User: The target is a monooxygenase from Paracoccus.

Target sequence: MQLIVRYTHADPATFRTAFDADAEDRGRNGLTLLQLWREDDGHSWALFQVGNPKAARDYLKGAAAVFAAQAGVTATDAHFVETV

Starting minibinder: STAEYAKEKLQEGLDEFDRLNGFKPSASIELLKEEDGKIIFKVKLASGEELEIDAIYKPDKRRPGHLAFGVVIDGADDDSKRLRLTILFKKFQ

The predicted pose of the binder on its target:
Amino acid sequence: MQLIVRYTHADPATFRTAFDADAEDRGRNGLTLLQLWREDDGHSWALFQVGNPKAARDYLKGAAAVFAAQAGVTATDAHFVETV
Amino acid sequence: STAEYAKEKLQEGLDEFDRLNGFKPSASIELLKEEDGKIIFKVKLASGEELEIDAIYKPDKRRPGHLAFGVVIDGADDDSKRLRLTILFKKFQ
Repeated sequence: MQLIVRYTHADPATFRTAFDADAEDRGRNGLTLLQLWREDDGHSWALFQVGNPKAARDYLKGAAAVFAAQAGVTATDAHFVETV
Repeated sequence: STAEYAKEKLQEGLDEFDRLNGFKPSASIELLKEEDGKIIFKVKLASGEELEIDAIYKPDKRRPGHLAFGVVIDGADDDSKRLRLTILFKKFQ
């Protein structure tokens, strides 16, 4: 299972700094970064390996809000996916 | 306390939200529950709209001795309103 996320953010440098700092908290919730892309100055995409689906969903509903505030993230579009 | 601080900052954001929408600020905030790293508030805006707002917090790695806050807003029927409230809370903390 993987997680694909599109972030809307105010500033790409602020986003990247906060995103990198959040790695430990994500990892405790079973999210391992596989790839990070910048679409444009207002949007980035991340692909994660999901090791604990319940913890990852709970993180996205709660603790990820602190990350979003620090990162200047104003929208998060998250999709859990399976390999076919 | 952490709950009193969060309530104060949330009230500042809600008062500004009411002003921006043409109301005299009168938003009410009720503490429903406090959990580890989460404070659950019931909010009634001056418009009469009722929301649940969760203040999520953890130690701020960038500012030792400070807390980093985020909010989760439930019950807003407009994504733009949810976004505005989130920004106002961040602005005042």

All structures and binding outcomes here are computed predictions, not laboratory measurements.

In the binder's strands, Lys58 forms salt bridges with target Asp22 and Asp25 and rests against Val66. Binder Ala68 grazes target Val66 and Gln70, and binder Val72 grazes target Lys61, Gly62 and Ala65. Is the K58H+A68L+V72T variant a stronger binder?

Advisor: No, it's predicted to be weaker, so the starting design remains the current lead. No reliable binding arrangement emerges. Histidine, shorter and mostly uncharged, may give up the salt bridges, though any of these replacements could contribute.

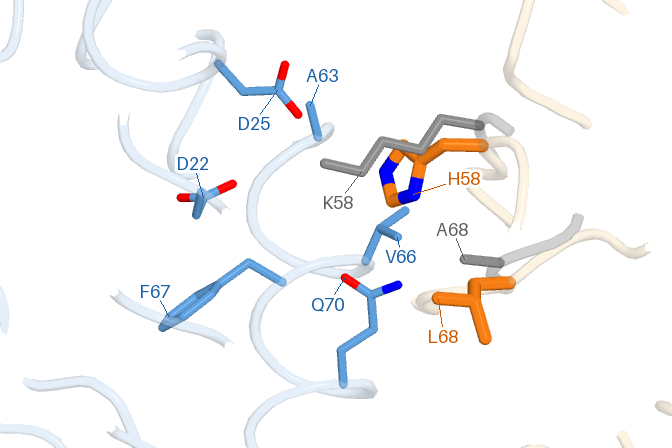
K58H and A68L overlaid on the earlier pose, with old side chains gray, new ones orange, and target residues, including Asp22, Asp25 and Val66, blue. Throughout, dashed lines are the polar contacts of just the one model drawn; the text goes by what most predictions agree on, which may be fewer bonds.

User: Binder Asp60, in a loop, brushes target Gln70. What verdict would you give D60L?

Advisor: Unfavourable; predicted binding goes down. The binder's placement becomes uncertain. Aspartate often stabilises turns, so leucine may unsettle this loop.

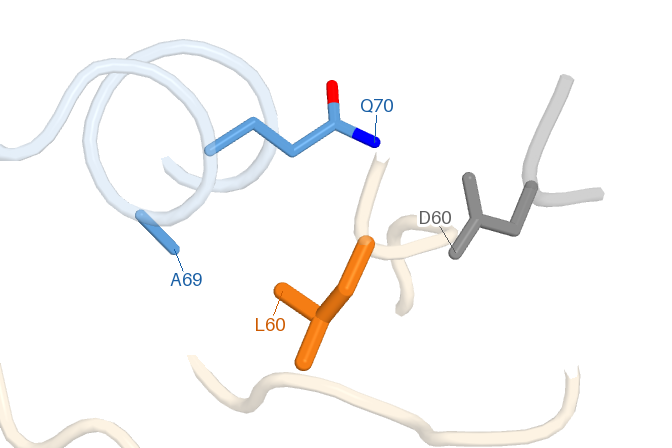
D60L overlaid on the earlier pose, near target Ala69 and Gln70.

User: Binder Gln11, in the first helix, has no consistent target contact, while Ala68 skims target Val66 and Gln70. Report the expected outcome of Q11R+A68S.

Advisor: Likely impaired relative to the current lead. There is no dependable model of this complex, and such faint original contacts don't explain the loss.

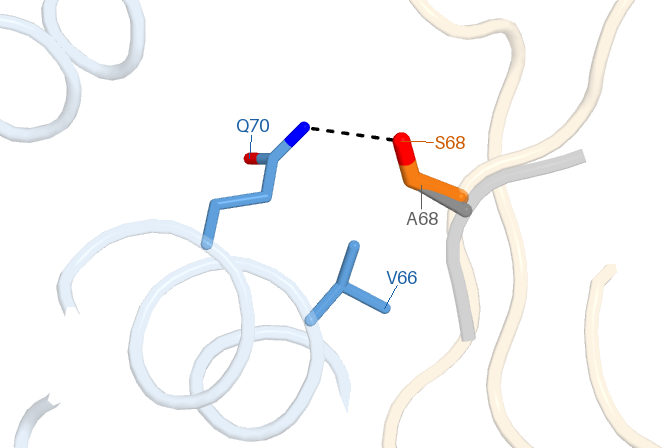
A68S beside target Val66 and Gln70.

User: In the binder's strands, Ile56 lies against target Gly62 and Val66, Lys58 pairs with target Asp22 and Asp25, and Phe69 grazes target Val66 and Ala69. Does I56Q+K58R+F69Y favour binding or disfavour it?

Advisor: The prediction disfavours it. The variant finds no convincing fit. Polar glutamine may weaken the packing, or arginine may present its charge in a less suitable geometry, but the effects can't be separated.

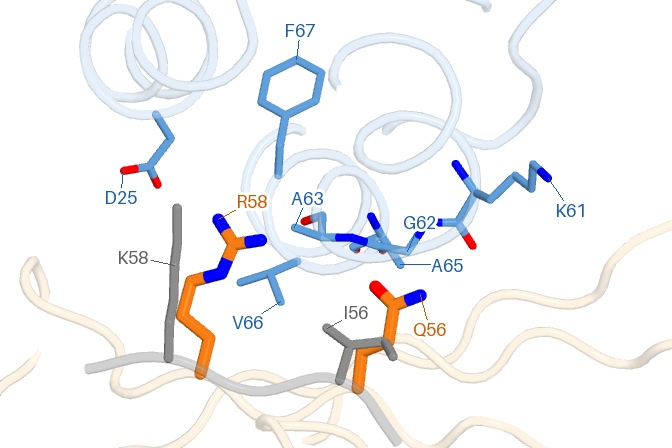
K58R and I56Q overlaid on the earlier pose, near target Asp25, Gly62 and Val66.

User: On the binder's fourth strand, Val71 just reaches target Ala65, and Val72 skims target Lys61, Gly62 and Ala65. Would V71F+V72W be a stronger or a weaker candidate?

Advisor: Weaker, the modelling suggests. Its contacts are unresolved. The aromatic rings may be too bulky where this strand approaches the target helix.

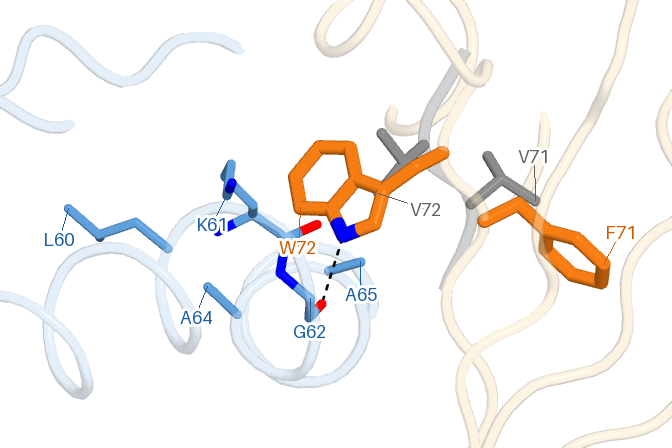
V71F and V72W near target Lys61, Gly62 and Ala65.

User: Binder Ser26 is a loop residue without lasting target contact, and Ile56, on the third strand, meets target Gly62 and Val66. How does S26P+I56Y affect recognition?

Advisor: Predicted recognition improves, making this the current lead. Binder Tyr56 lies against target Gly62 and Ala63, while Pro26 stays out of the interface. Binder Val72 now packs against target Gly62, and binder Arg62 loses its contact with target Ala18. Glycine and alanine leave a flat helical surface that plausibly suits an aromatic ring, though proline could also help by stiffening its loop.

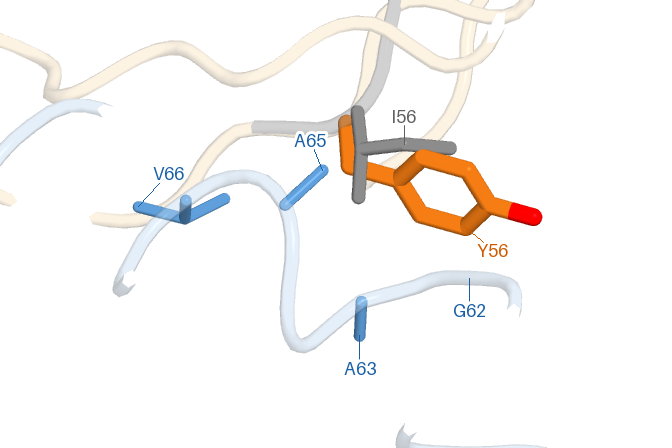
I56Y with target Gly62, Ala63 and Val66.

User: Next along that strand, binder Tyr57 brushes target Val66. Is the Y57F variant a stronger binder?

Advisor: No, it's predicted to be much weaker. The binder can't be placed reliably. Only a hydroxyl is removed, and the slight target contact doesn't account for the drop; perhaps that group supports the binder's own structure.

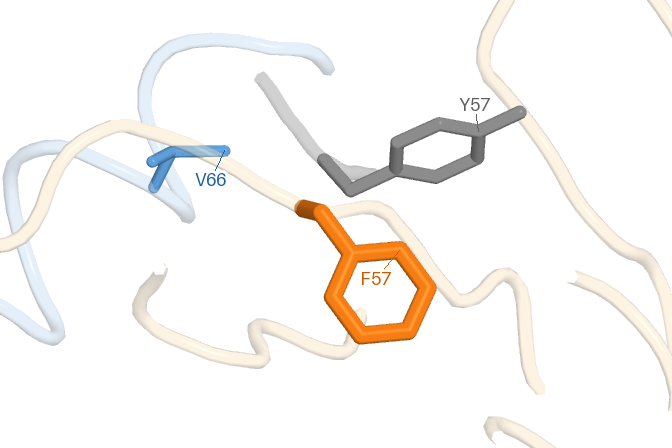
Y57F overlaid on the earlier pose, beside target Val66.

User: In the current lead, Tyr56 covers target Gly62 and Ala63, Lys58 pairs with target Asp25 and meets Val66, and loop residue Arg62 grazes target Gln70. What's your verdict on Y56H+K58E+R62K?

Advisor: Very unfavourable; computed binding falls sharply. No trustworthy arrangement appears. Glutamate would probably repel the target's aspartates, and histidine offers less packing surface than tyrosine, although neither is tested alone.

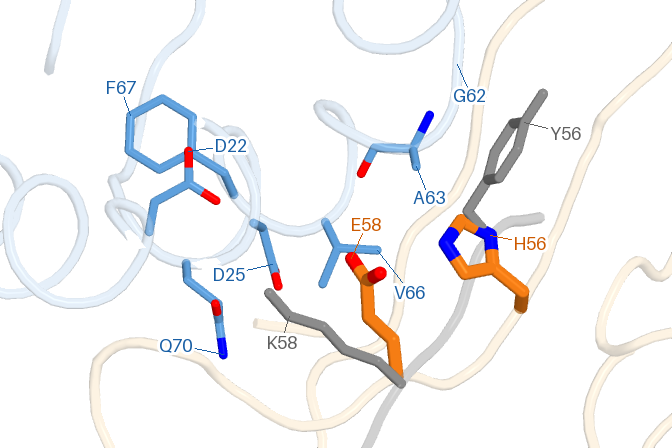
K58E and Y56H overlaid on the earlier pose, near target Asp22, Asp25, Gly62 and Ala63.

User: Binder Gly70, on the fourth strand, lightly contacts target Ala65, Val66 and Ala69. Report the expected outcome of G70Y.

Advisor: Likely greatly impaired relative to the current lead. The complex is poorly defined. Having no side chain, glycine probably lets the target helix come close, where tyrosine would obstruct it.

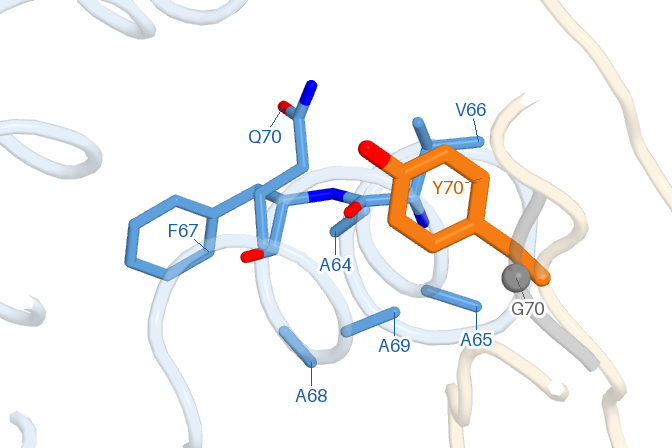
G70Y overlaid on the earlier pose, near target Ala65, Val66 and Ala69.

User: Neither Asp78 nor Phe89, in the binder's second helix, consistently contacts the target. Does D78E+F89R favour binding or disfavour it?

Advisor: It strongly disfavours it in the prediction. The binder has no settled position, and the contacts offer no explanation.

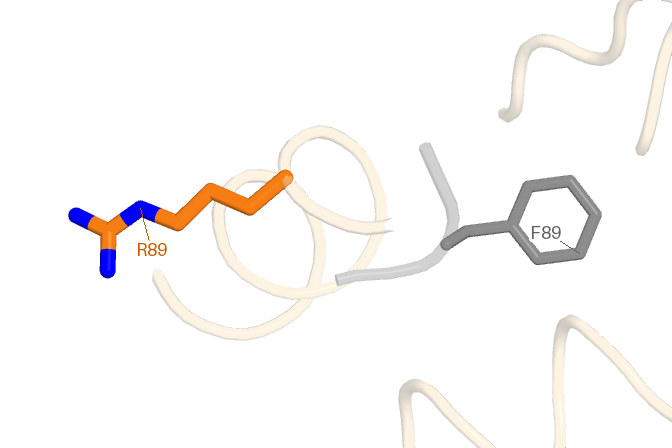
F89R overlaid on the earlier pose, with no target residue close enough to draw.

User: Binder Arg62 skims target Gln70. Binder Leu83, in the second helix, meets target Thr74 in the starting design but has no regular contact in the current lead. Would R62K+L83E be a stronger or a weaker candidate?

Advisor: Weaker, by prediction. Binder Lys62 grazes target Thr17, and Glu83 finds no steady partner on the target. Putting a charge in place of leucine may disturb local packing, but the contacts don't settle the cause.

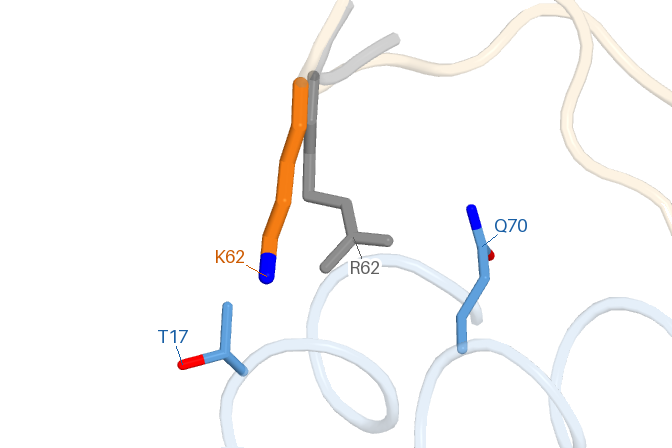
R62K with target Thr17 and Gln70.

User: Binder Asp74, on the fourth strand, and Arg84 and Phe89, on the second helix, all lack persistent target contacts. What does D74E+R84M+F89R do to recognition?

Advisor: Modelled recognition improves, and all three replacements join the current lead. Binder Arg89 rests against target Ala69 and hydrogen-bonds to the backbone of target Val73. Binder Glu74 and Met84 make no stable target contacts, and Val72 loses its packing against target Gly62.

Arginine seems well suited here, with a long stem for packing and a tip that donates hydrogen bonds. Yet F89R also appears in the poor variant with D78E, so either that partner is damaging or the arginine needs its present companions.

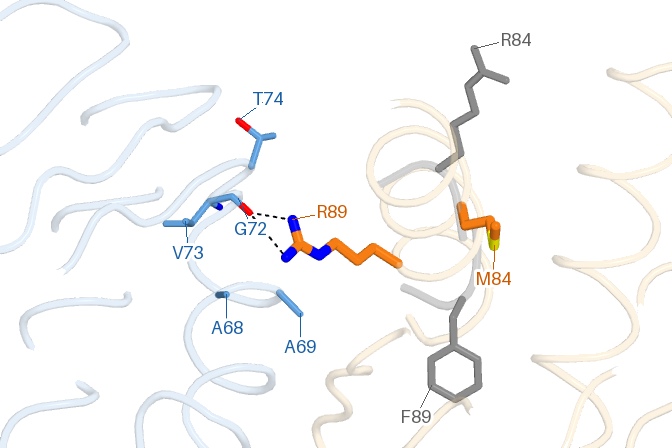
F89R and R84M, with the earlier binder overlaid on the new pose, near target Ala69, Val73 and Thr74.

User: Binder Asp60 still brushes target Gln70 from its loop. Is the D60E variant a stronger binder?

Advisor: No, it's expected to be far weaker. Binder Glu60 keeps the same faint contact, so the interface gives no clear reason. Since leucine also fares worse, aspartate's exact length and shape may matter to the loop, beyond its charge.

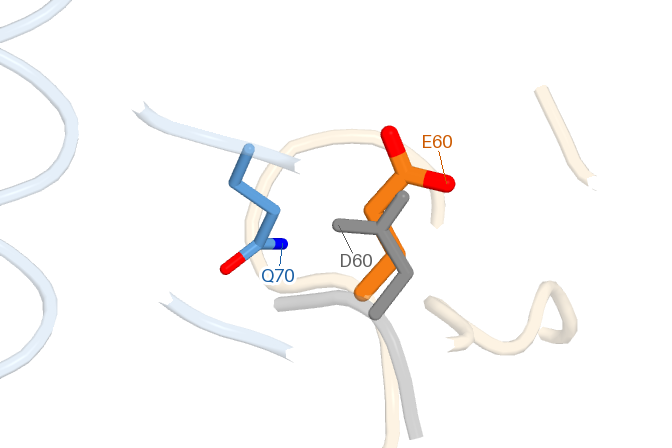
D60E beside target Gln70.

User: Binder Tyr57, on the third strand, only skims target Val66. What verdict would you give Y57M?

Advisor: Strongly unfavourable; predicted binding drops steeply. No credible fit emerges. Methionine and phenylalanine both lack tyrosine's hydroxyl, which is consistent with a structural role for that group.

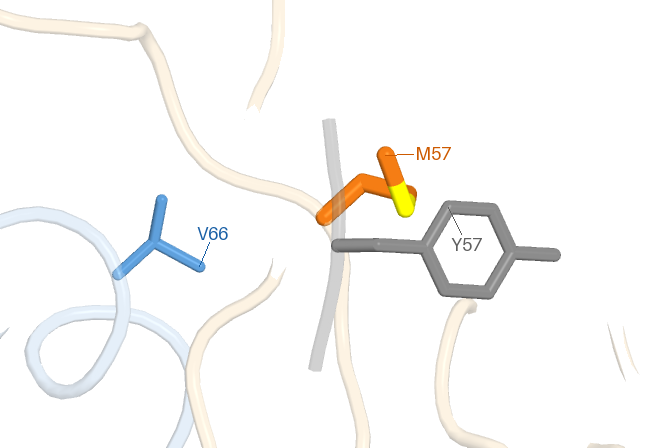
Y57M overlaid on the earlier pose, beside target Val66.

User: Binder Tyr56 lies over target Gly62 and Ala63, while binder Arg89 engages target Ala69 and the Val73 backbone. Report the expected outcome of Y56Q+R89V.

Advisor: Likely severely impaired relative to the current lead. The new contacts can't be determined. Glutamine lacks the ring and valine's side chain cannot hydrogen-bond, so both contact patches may suffer.

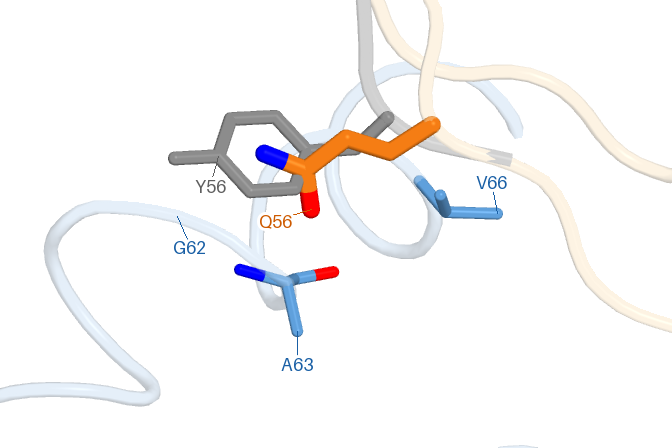
Y56Q with target Gly62, Ala63 and Val66.

User: In the binder, Tyr56 covers target Gly62 and Ala63, Gly70 skims target Ala65, Val66 and Ala69, and Arg82, on the second helix, grazes target Thr74. Does Y56F+G70E+R82Q favour binding or disfavour it?

Advisor: It's predicted to disfavour it heavily. The binding arrangement is uncertain. Glutamate at binder position 70 may crowd the target helix, as suspected for tyrosine there. This combination can't show whether phenylalanine alone would serve at position 56.

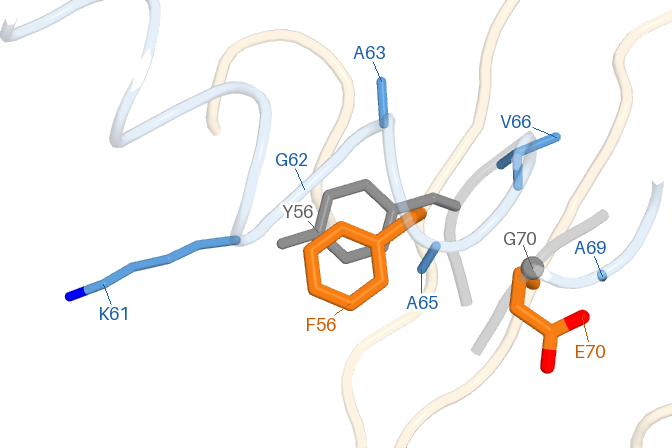
Y56F and G70E overlaid on the earlier pose, near target Gly62, Ala63, Ala65 and Val66.

User: Binder Gln11, in the first helix, has no sustained target contact. Would Q11R be a stronger or a weaker candidate?

Advisor: Stronger, according to the prediction, and it becomes the current lead. Arg11 has no sustained target contact either, so any benefit is probably indirect, perhaps through helix stability or overall charge. This casts suspicion on A68S in the earlier pairing, although the surrounding sequence differs.

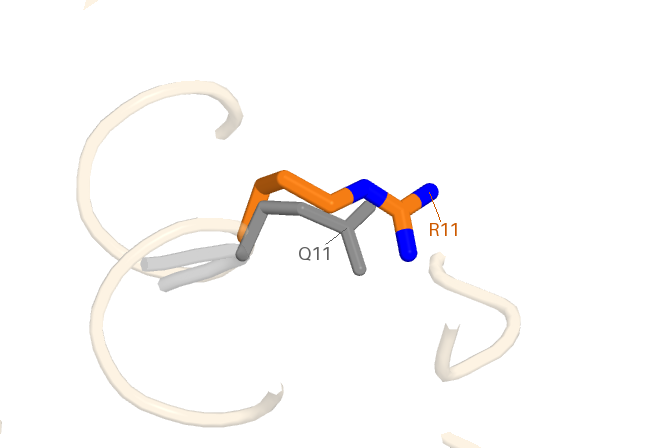
Q11R, with no target residue close enough to draw.

User: Which design is best overall?

Advisor: The one carrying Q11R+S26P+I56Y+D74E+R84M+F89R. It's predicted to bind far better than the starting design, with a confidently modelled interface.

Final sequence: STAEYAKEKLREGLDEFDRLNGFKPPASIELLKEEDGKIIFKVKLASGEELEIDAYYKPDKRRPGHLAFGVVIEGADDDSKRLMLTILRKKFQ

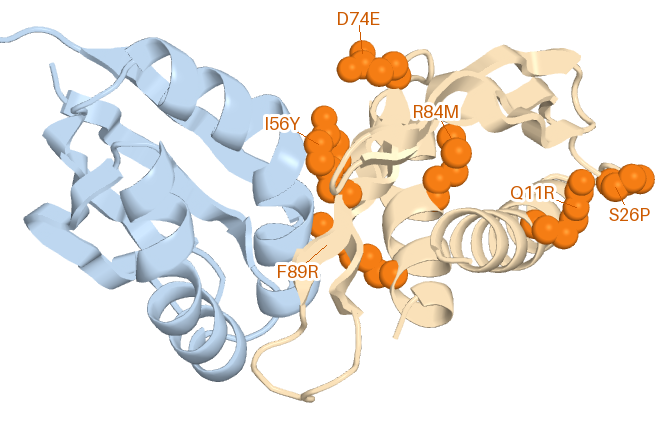
The whole final complex, with the target pale blue, the binder pale orange, and side chains that differ from the start as orange spheres.

User: What does this target want from a binder?

Advisor: The predictions favour close packing along the target helix from Gly62 to Ala69, supported by positive side chains facing a nearby acidic patch. Binder positions 56, 58, 61 and 89 carry the interface.

At 56, they favour a broad ring, tyrosine, over target Gly62 and Ala63. At 58, lysine forms salt bridges with target Asp22 and Asp25 while lying against Val66. At 61, another lysine pairs with target Glu24 and hydrogen-bonds to the backbone of target Ala21, though no variant tests it. At 89, arginine reaches target Ala69 and the Val73 backbone, with a gain seen only alongside D74E+R84M.

The predictions also favour keeping binder Gly70 free of bulk and retaining Tyr57 and Asp60, where even conservative replacements are very costly despite minimal target contact. More tentatively, since the evidence comes from combined replacements, they argue against glutamine or histidine at binder position 56, giving up lysine at 58, especially for an acid, and large aromatics at 71 and 72.